Antibody Fv mutations against a disulfide oxidoreductase

Target, disulfide oxidoreductase: MDQVTRDMTIMEVVNKHPQCIRVFYQHGLFCIGCSVAYRETVEQGAAAHGIEVEQLMRELNQAAGDKPGS

Starting Fv, with heavy (HC) and light (LC) chains each numbered sequentially: VH: EVKLEESGGGLVQAGGSMKLSCVASGFTFSDYFFNWVRQSPEKGLEWVAEIRSKSDSYATHYAESVKGRFSISRDDSRSTVYLQMNNLRAEDTGIYYCTRALQKGQRTMGYWGQGTSVTVSS VL: DIVLTQSPASLAVSPGQRATISCRPSESAGEDTFTLMNWFQQKPGQPPKLLIYANFLRASGVPARFTGSGSGTDFSLNIHPMEEDDIAMYFCQQEQEGLFTFGGGTKLEIK

Folding the sequences together gives this model.
């Protein structure tokens, strides 16, 4: 069951699924107040960094299934 | 191995100026954001200034306590970060650390140098 | 400006027991902002060392006995089991847009 959709903003994803922040960090997509605006959607951030959105979505939804803090 | 080496500290009179340097090695310097953080017994750890990489247009930010007096800069060709400190005050006394971000294009302070001591005498 | 209040200022814990350090921001982040809590360890004569970032992620090489938790205005660092090597100062730090703020520190000792 996909808990993260490509239309969600990066901020929305991290607020709902804090463990996803590791995935965004690994791809350079999360930086508070940086030019990579976490207010962009997941799809927009992927496009801006040349990341295949389907791969990112799989990683995010896998992380969203993990318990916070683990 | 990530290495950060601060220098340029010492004794300076209030109202004076001083320039700190942080020479970096062991990574692609141009990819990373840097900060200066100072520490004193009375104030503890205090963030001073941030400089970002080309990915964020080399943006700079300053703590309110140093705005207008301090200037952070970088020279990517020399792998060096600088802190120009003007109109120094006694409360600027402390150990000044250079920090590199944990990940490229991000802000979390992942690596710290050993620090350089600044003493501002009245 | 946000102030981070750490408590206690000093804590003595027996080896094998749990140490808990609290960090309380004076305000929670607004709806249109996001903040992250980090934790640093500092031993005498050394610079701070990153332990926990992004509220709960352990930095490379940090043992699993260090855990970060919390949200909003109530964050904590837990050390369990406490070891003698953990004697140090501990600082929380909040990342904000264009700003970093440090807590005042907590001294952790062997009881």
């Amino acid at each position: 069951m996909d808990q993260v959709t490509r239309d969600m903003t990066i901020m929305e994803v991290v607020n709902k699924h804090p463990q996803c922040i590791r995935v965004f960090y690994q791809h350079g997509l999360f930086c508070i107040g940086c030019s990579v605006a976490y207010r962009e959607t997941v799809e927009q951030g992927a496009a801006a960094h040349g990341i295949e959105v389907e791969q990112l979505m799989r990683e995010l939804n896998q992380a969203a299934g993990d318990k916070p803090g683990s | 191995e990530v290495k950060l080496e601060e220098s340029g500290g010492g004794l300076v009179q209030a109202g004076g100026s001083m320039k700190l340097s942080c020479v970096a090695s062991g990574f692609t310097f141009s990819d990373y954001f840097f900060n200066w953080v100072r520490q004193s017994p009375e104030k503890g750890l205090e963030w001073v200034a941030e400089i970002r990489s080309k990915s964020d247009s080399y943006a700079t930010h300053y703590a309110e306590s140093v705005k207008g007096r301090f200037s952070i800069s970088r020279d990517d060709s020399r792998s060096t970060v600088y802190l120009q400190m003007n109109n120094l005050r006694a409360e600027d006394t402390g150990i000044y650390y250079c920090t590199r971000a944990l990940q490229k294009g991000q802000r979390t302070m992942g690596y710290w140098g050993q620090g350089t001591s600044v003493t501002v005498s009245s | 400006d946000i102030v981070l209040t750490q408590s206690p200022a000093s804590l003595a814990v027996s080896p094998g027991q749990r140490a808990t350090i609290s960090c309380r921001p004076s305000e929670s982040a607004g709806e249109d902002t996001f903040t992250l809590m980090n934790w640093f360890q500092q031993k005498p004569g050394q610079p701070p060392k990153l332990l926990i970032y992004a509220n709960f992620l352990r930095a490379s090489g940090v043992p699993a006995r260090f855990t970060g938790s919390g949200s909003g205005t109530d964050f904590s660092l837990n050390i369990h089991p406490m070891e003698e090597d953990d004697i140090a100062m501990y600082f929380c730090q909040q990342e904000q847009e264009g700003l970093f703020t440090f807590g005042g520190g907590t001294k952790l000792e062997i009881k």

All structures and binding outcomes here were predicted from modelled interfaces, not measured.

Mutant 1. HC S55N + LC Y53N had lower predicted affinity than the starting design, which remained the current lead. Framework residue LC Tyr53 had rested against target Tyr25, while HC Ser55 only grazed target Ser35. The mutant could not be placed reliably on the target. Loss of the aromatic contact was a plausible cause, although the two mutations were not separated.

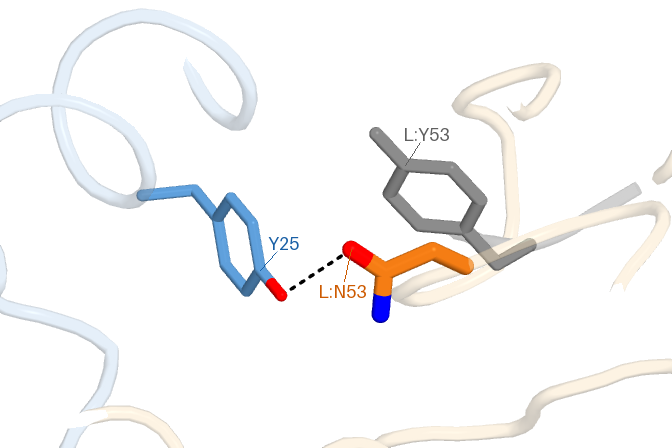
LC Y53N beside target Tyr25, with the old side chain in gray, the new one in orange and the target in blue. The close-ups each come from a single predicted structure, whose polar contacts are dashed; the discussion ignores those that don't recur across predictions.

Mutant 2. HC S55Q was predicted to be harmless, but brought no gain and was not kept. The serine in CDR-H2 had lain at the edge of target Ser35, and the longer glutamine found no lasting partner. HC Arg52 also lost its packing against target Cys34, at no evident cost.

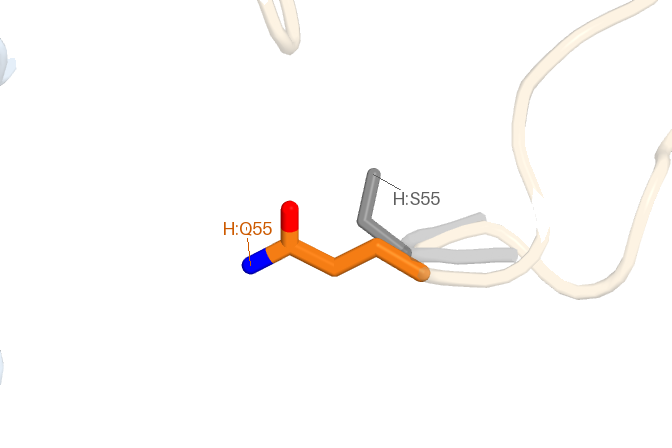
HC S55Q, with the old binder laid onto the new pose and no target residue close enough to draw.

Mutant 3. HC R52D left predicted affinity about the same, and the current lead stood. The CDR-H2 arginine had hydrogen-bonded to the backbone of target Gly33 and packed against Cys34, whereas aspartate scarcely reached Gly33. HC Arg107 gained packing against that glycine, perhaps compensating, and HC Thr108 lost its hydrogen bond to target Tyr25. Even a charge reversal was thus tolerated here.

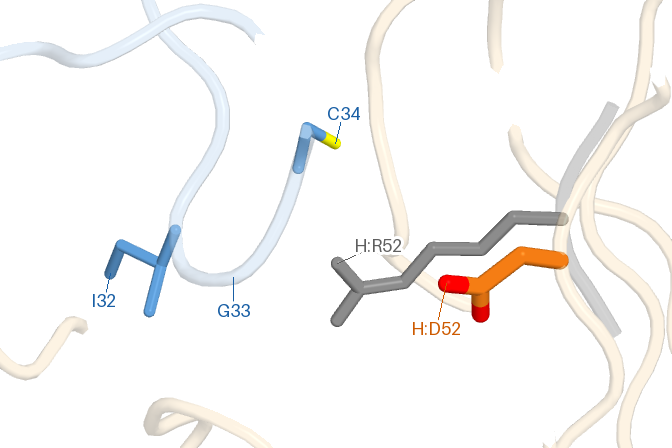
HC R52D with target Ile32, Gly33 and Cys34.

Mutant 4. LC F34S was disfavored by the calculation. In CDR-L1, Phe34 had nestled among target Val14, Asn15, Phe30, Ile32 and Tyr38, a largely hydrophobic patch. No dependable binding mode emerged with serine, which was probably too small and polar to cover that surface.

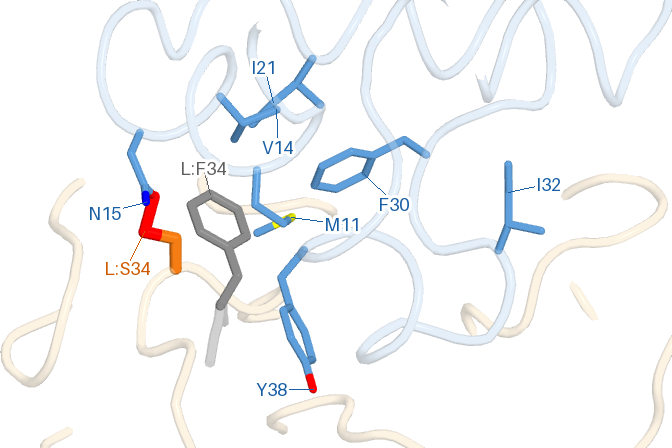
LC F34S with target Met11, Val14, Asn15, Ile21, Phe30, Ile32 and Tyr38.

Mutant 5. LC D32E + LC L57Y was predicted to be harmful. LC Asp32 had hydrogen-bonded through its backbone to target Arg39, and LC Leu57 in CDR-L2 had leaned on target Arg22. The mutant's position was uncertain. Since glutamate preserves both charge and backbone, the bulkier tyrosine was the likelier cause, but neither mutation was tested alone.

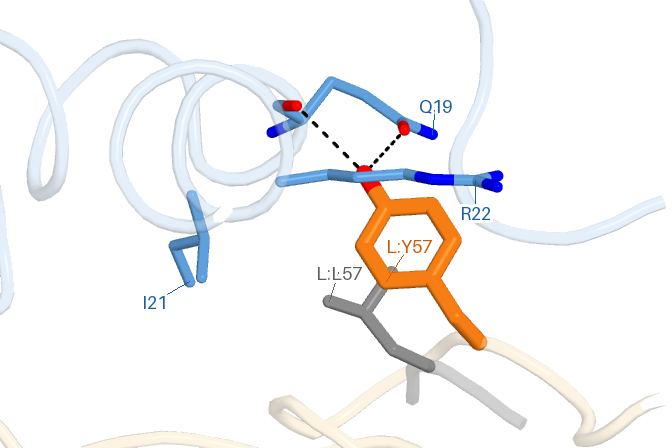
LC L57Y with target Gln19, Ile21 and Arg22.

Mutant 6. HC S55Q + HC D56E + LC L36V gave higher predicted affinity and became the current lead. HC Gln55 made no stable contact. In CDR-H2, Glu56 did what aspartate had done, packing against target Cys34 and Ser35 and hydrogen-bonding to the latter's backbone and side chain. In CDR-L1, Leu36 had touched target Ile21, Tyr25, Phe30 and Ile32, but valine retained only Ile32. LC Phe34 and LC Leu57 now reached target Ile21, while LC Phe34 left target Tyr38 and HC Thr108 lost its bond to target Tyr25. The smaller valine may have let its neighbors settle differently, though the contacts did not single out a cause.

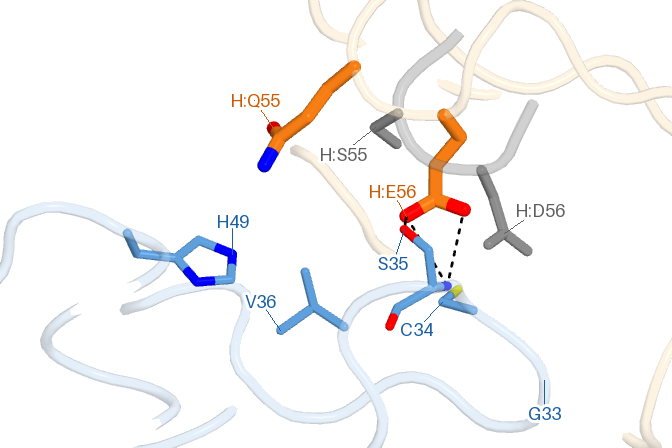
HC D56E and HC S55Q with target Gly33, Cys34, Ser35, Val36 and His49.

Mutant 7. With LC Y53T, predicted affinity was lower than for the new lead. The mutation removed the ring that lay against target Tyr25, and the model found no convincing placement for the binder. This single change supported the suspicion from mutant 1 that a short polar side chain could not replace the aromatic packing.

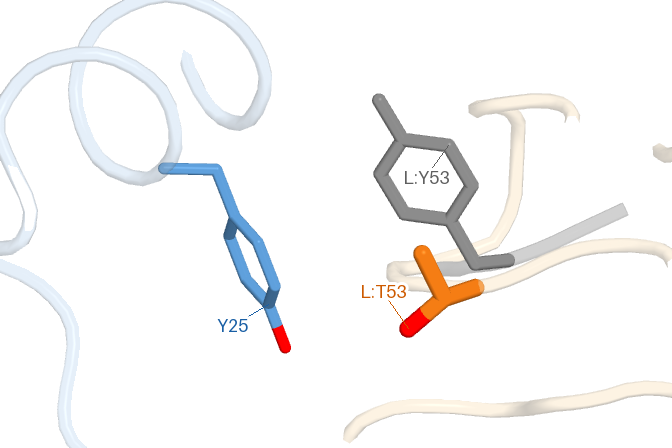
LC Y53T with target Tyr25.

Mutant 8. LC V36W + LC E95F was strongly disfavored by the calculation. LC Val36 had packed against target Ile32, and LC Glu95 in CDR-L3 had brushed target Tyr25 and Ile32. Two large rings aimed at the same area probably overcrowded it, although the modelled complex was too uncertain to show this.

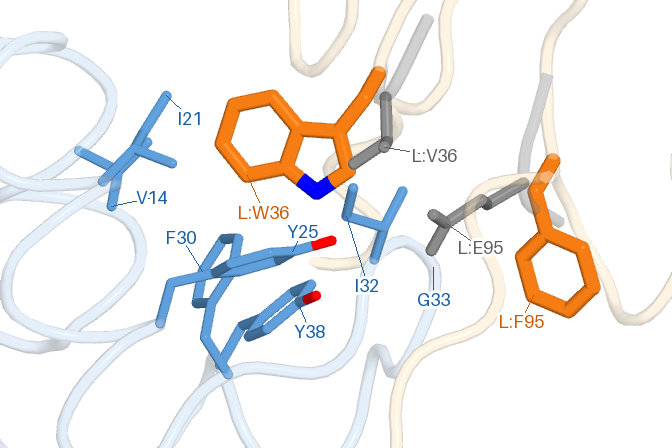
LC V36W and LC E95F with target residues including Ile21, Tyr25, Phe30 and Ile32.

Mutant 9. LC L57S lowered predicted affinity. Leucine had covered Ile21 and Arg22 on a target helix, whereas serine made only glancing contact with Arg22. LC Phe56 also lost target Gln19, and new packing between LC Asp32 and target Arg39 did not make up the difference. The helix seemed to suit a medium-sized nonpolar side chain here.

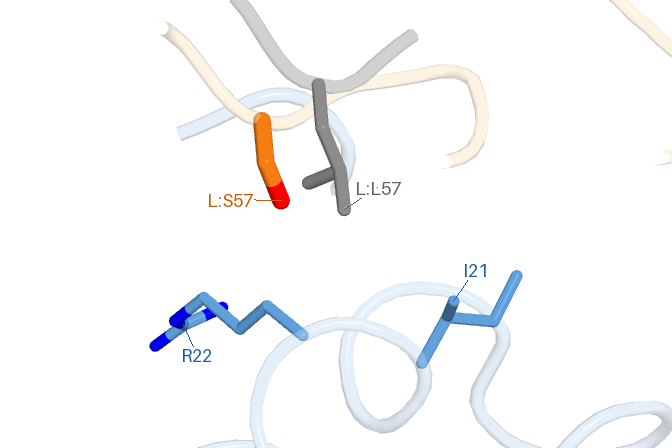
LC L57S with target Ile21 and Arg22.

Mutant 10. LC F34L was predicted to be helpful and was carried forward. In the current lead, phenylalanine had contacted target Val14, Ile21 and Phe30. Leucine kept Val14 and Phe30, exchanged Ile21 for Met11 and Tyr38, and formed a hydrogen bond from its own backbone to Tyr38. LC Glu97 also bonded to target Tyr38, and the LC Asp32 backbone to target Arg39. Unlike serine, leucine preserved the hydrophobic character, and its shape apparently fitted the patch better than a flat ring.

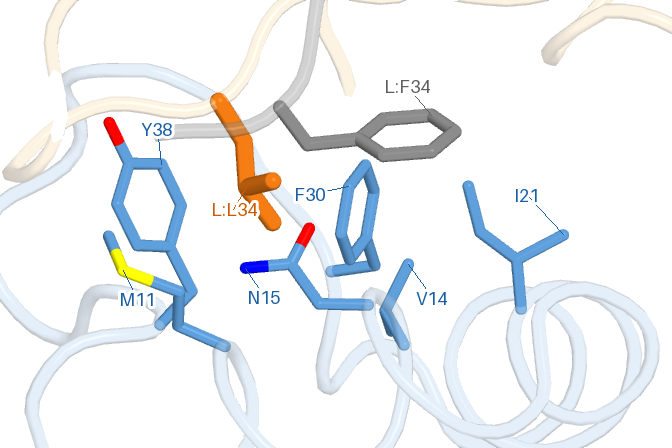
LC F34L with target Met11, Val14, Asn15, Ile21, Phe30 and Tyr38.

Mutant 11. For HC G105S + LC A54R, predicted affinity was far lower. HC Gly105 in CDR-H3 had skimmed target Cys31 and Cys34, and LC Ala54 in CDR-L2 had sat against target Ile21. No trustworthy complex was obtained. A long, charged arginine may not have fitted against that hydrophobic residue, or replacing glycine may have strained the HC loop.

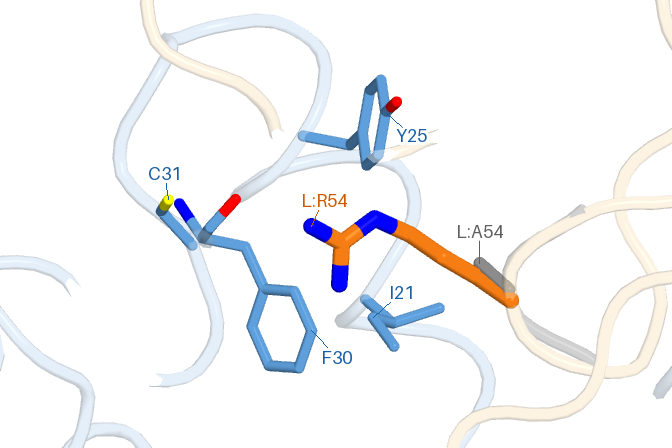
LC A54R, with the mutant laid onto the earlier design's pose, beside target Ile21, Tyr25, Phe30 and Cys31.

Mutant 12. HC Q106F was predicted to be very harmful. Both the old and new CDR-H3 side chains packed against target Tyr25, and the losses appeared elsewhere. HC Glu56 lost its bond to the target Ser35 backbone, LC Leu34 its backbone bond to target Tyr38, and LC Glu97 its packing against target Ile32. Such scattered changes suggested that the rigid ring shifted how both chains sat.

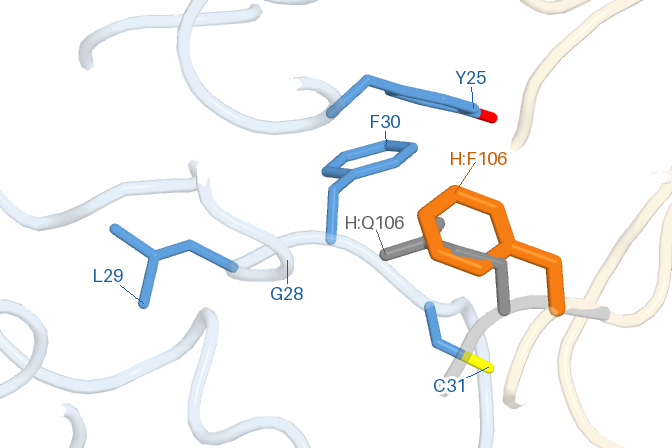
HC Q106F with target Tyr25, Gly28, Leu29, Phe30 and Cys31.

Mutant 13. HC F33T + HC L102M + LC F56M was disfavored by the calculation. HC Phe33 in CDR-H1 had covered target Cys34, which threonine failed to hold, and HC position 102 had no steady partner either way. In CDR-L2, Met56 touched target Gln19 in place of Pro18, Ile21 and Gly69. LC Glu95 gained target Ile32, but the hydrogen bonds from HC Arg52 to target Gly33 and from HC Glu56 to target Ser35 disappeared. Removing the HC ring may have loosened the hold on this stretch, though its effect was not isolated.

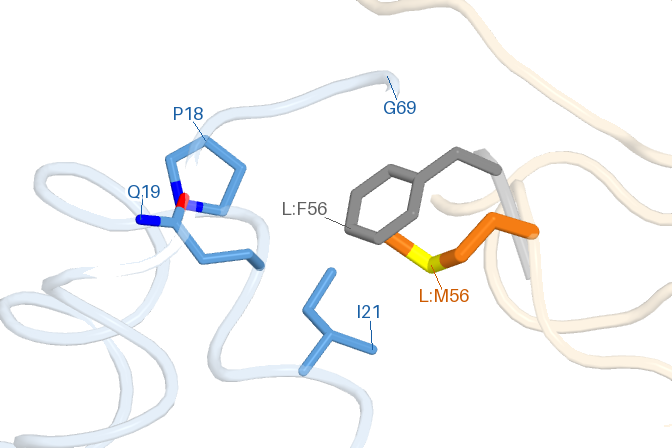
LC F56M with target Pro18, Gln19, Ile21 and Gly69.

Mutant 14. HC G105L + HC Q106V had lower predicted affinity. HC Leu105 packed against target Gly28, replacing glycine's faint contacts with Cys31 and Cys34, and HC Val106 still met target Tyr25. LC Thr33 even gained a hydrogen bond to target Arg39. The contacts did not explain the decline; reduced flexibility in CDR-H3 was one possibility.

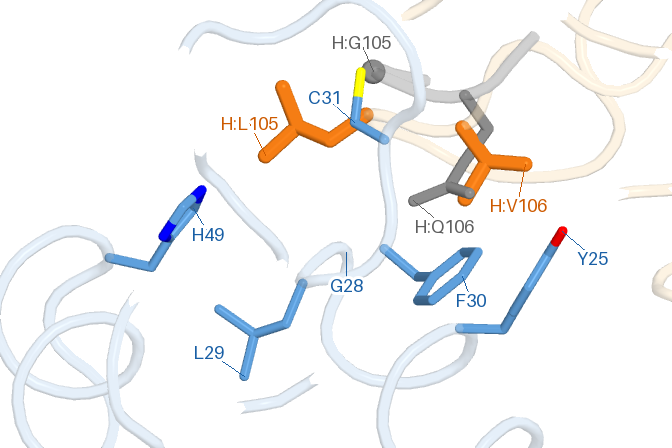
HC Q106V and HC G105L with target Tyr25, Gly28, Leu29, Phe30, Cys31 and His49.

Mutant 15. HC S57N + LC F56D was favored by the calculation and became the current lead. HC position 57 made no persistent contact before or after. LC Asp56 traded the ring's packing against target Pro18, Ile21 and Gly69 for a salt bridge with target Arg22. HC Glu56 gained a bond to the target Val36 backbone, and HC Gln103 bonded to the target Tyr25 backbone and packed against Gly28. Packing of HC Gln106 against target Tyr25 and of HC Arg107 against target Cys34 was lost, as was the LC Asp32 bond to target Arg39. The charge pair was the most direct explanation, but HC Asn57 could have contributed indirectly.

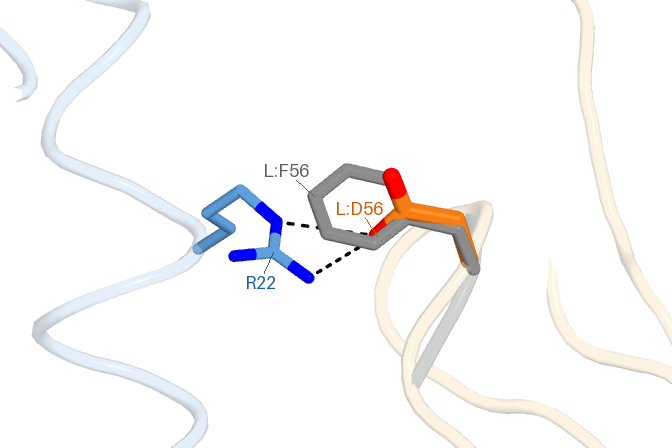
LC F56D beside target Arg22, with the old binder laid onto the new pose.

Mutant 16. HC E56D + HC Q103G + HC R107K sharply lowered predicted affinity. The shorter HC Asp56 kept its bonds to target Ser35 but lost the packing there and the bond to Val36. HC Gly103 gave up target Tyr25 and Gly28. HC Lys107 still touched target Cys31 but lacked arginine's bond to the Ile32 backbone, and HC Gln106 lost its bond to the target Phe30 backbone. Although charges were unchanged, each mutation removed hydrogen bonding to the target's main chain, which together probably accounted for the drop.

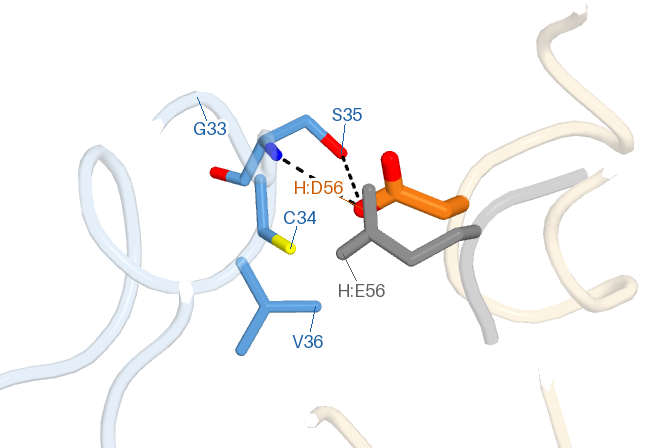
HC E56D with target Gly33, Cys34, Ser35 and Val36.

Mutant 17. HC F33R + HC R52D + LC D56N was heavily disfavored by the calculation. HC Arg33 only grazed target Cys31 and Cys34, losing the ring's packing, and HC Asp52 lost the bond to target Gly33. Neutral LC Asn56 could not form the salt bridge and hardly reached target Arg22. HC Glu56 lost packing against target Ser35 and its bond to Val36, HC Gln106 swapped its bond to target Tyr25 for packing, and LC Leu34 gained target Met11. Because HC R52D alone had been harmless in the starting design, the other two mutations were the likelier causes.

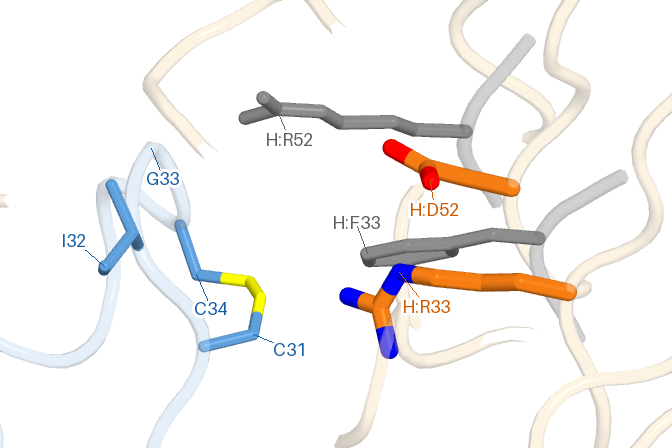
HC F33R and HC R52D with target Cys31, Ile32, Gly33 and Cys34.

The best design overall was mutant 15, carrying HC S55Q + D56E + S57N and LC F34L + L36V + F56D. Its predicted affinity was far higher than that of the start, and its interface was modelled with moderate confidence.

Final sequence: VH: EVKLEESGGGLVQAGGSMKLSCVASGFTFSDYFFNWVRQSPEKGLEWVAEIRSKQENYATHYAESVKGRFSISRDDSRSTVYLQMNNLRAEDTGIYYCTRALQKGQRTMGYWGQGTSVTVSS VL: DIVLTQSPASLAVSPGQRATISCRPSESAGEDTLTVMNWFQQKPGQPPKLLIYANDLRASGVPARFTGSGSGTDFSLNIHPMEEDDIAMYFCQQEQEGLFTFGGGTKLEIK

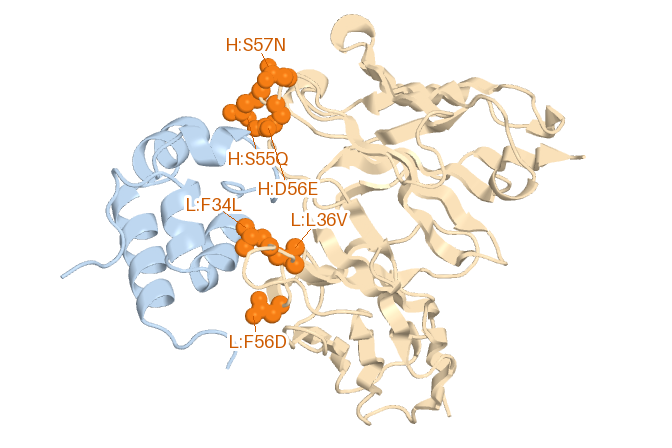
The final complex, with the target in pale blue, the binder in pale orange and side chains that differ from the start as orange spheres.

On the light chain, the predictions favored moderately sized hydrophobic residues: LC Leu34 against target Val14, Phe30 and Ile32, LC Val36 against target Tyr25 and Ile32, and LC Leu57 along target Arg22, Tyr25 and Gln26. Target Tyr25 was also met by aromatic LC Tyr53, small LC Ala54 and a hydrogen bond from LC Glu95, while acidic LC Asp56 paired with target Arg22. Single mutations supported the preferences at LC 34, 53 and 57; the others rested on combined changes.

On the heavy chain, the predictions favored long polar side chains able to reach the target backbone: HC Glu56 at target Ser35 and Val36, HC Gln103 at Tyr25, HC Gln106 at Tyr25 and Phe30, and HC Arg107 at Ile32, with HC Phe33 covering target Cys34. Of these, only HC 106 was changed alone. HC 52 and 55 tolerated substitution.

The calculations argued against small polar residues at LC 34, 53 and 57, and against phenylalanine at HC 106. With less certainty about individual causes, they also disfavored added bulk at LC 36, 54, 57 and 95 or HC 105, shortening the side chains that bonded to the target backbone, and giving up the HC Phe33 ring or the LC Asp56 charge.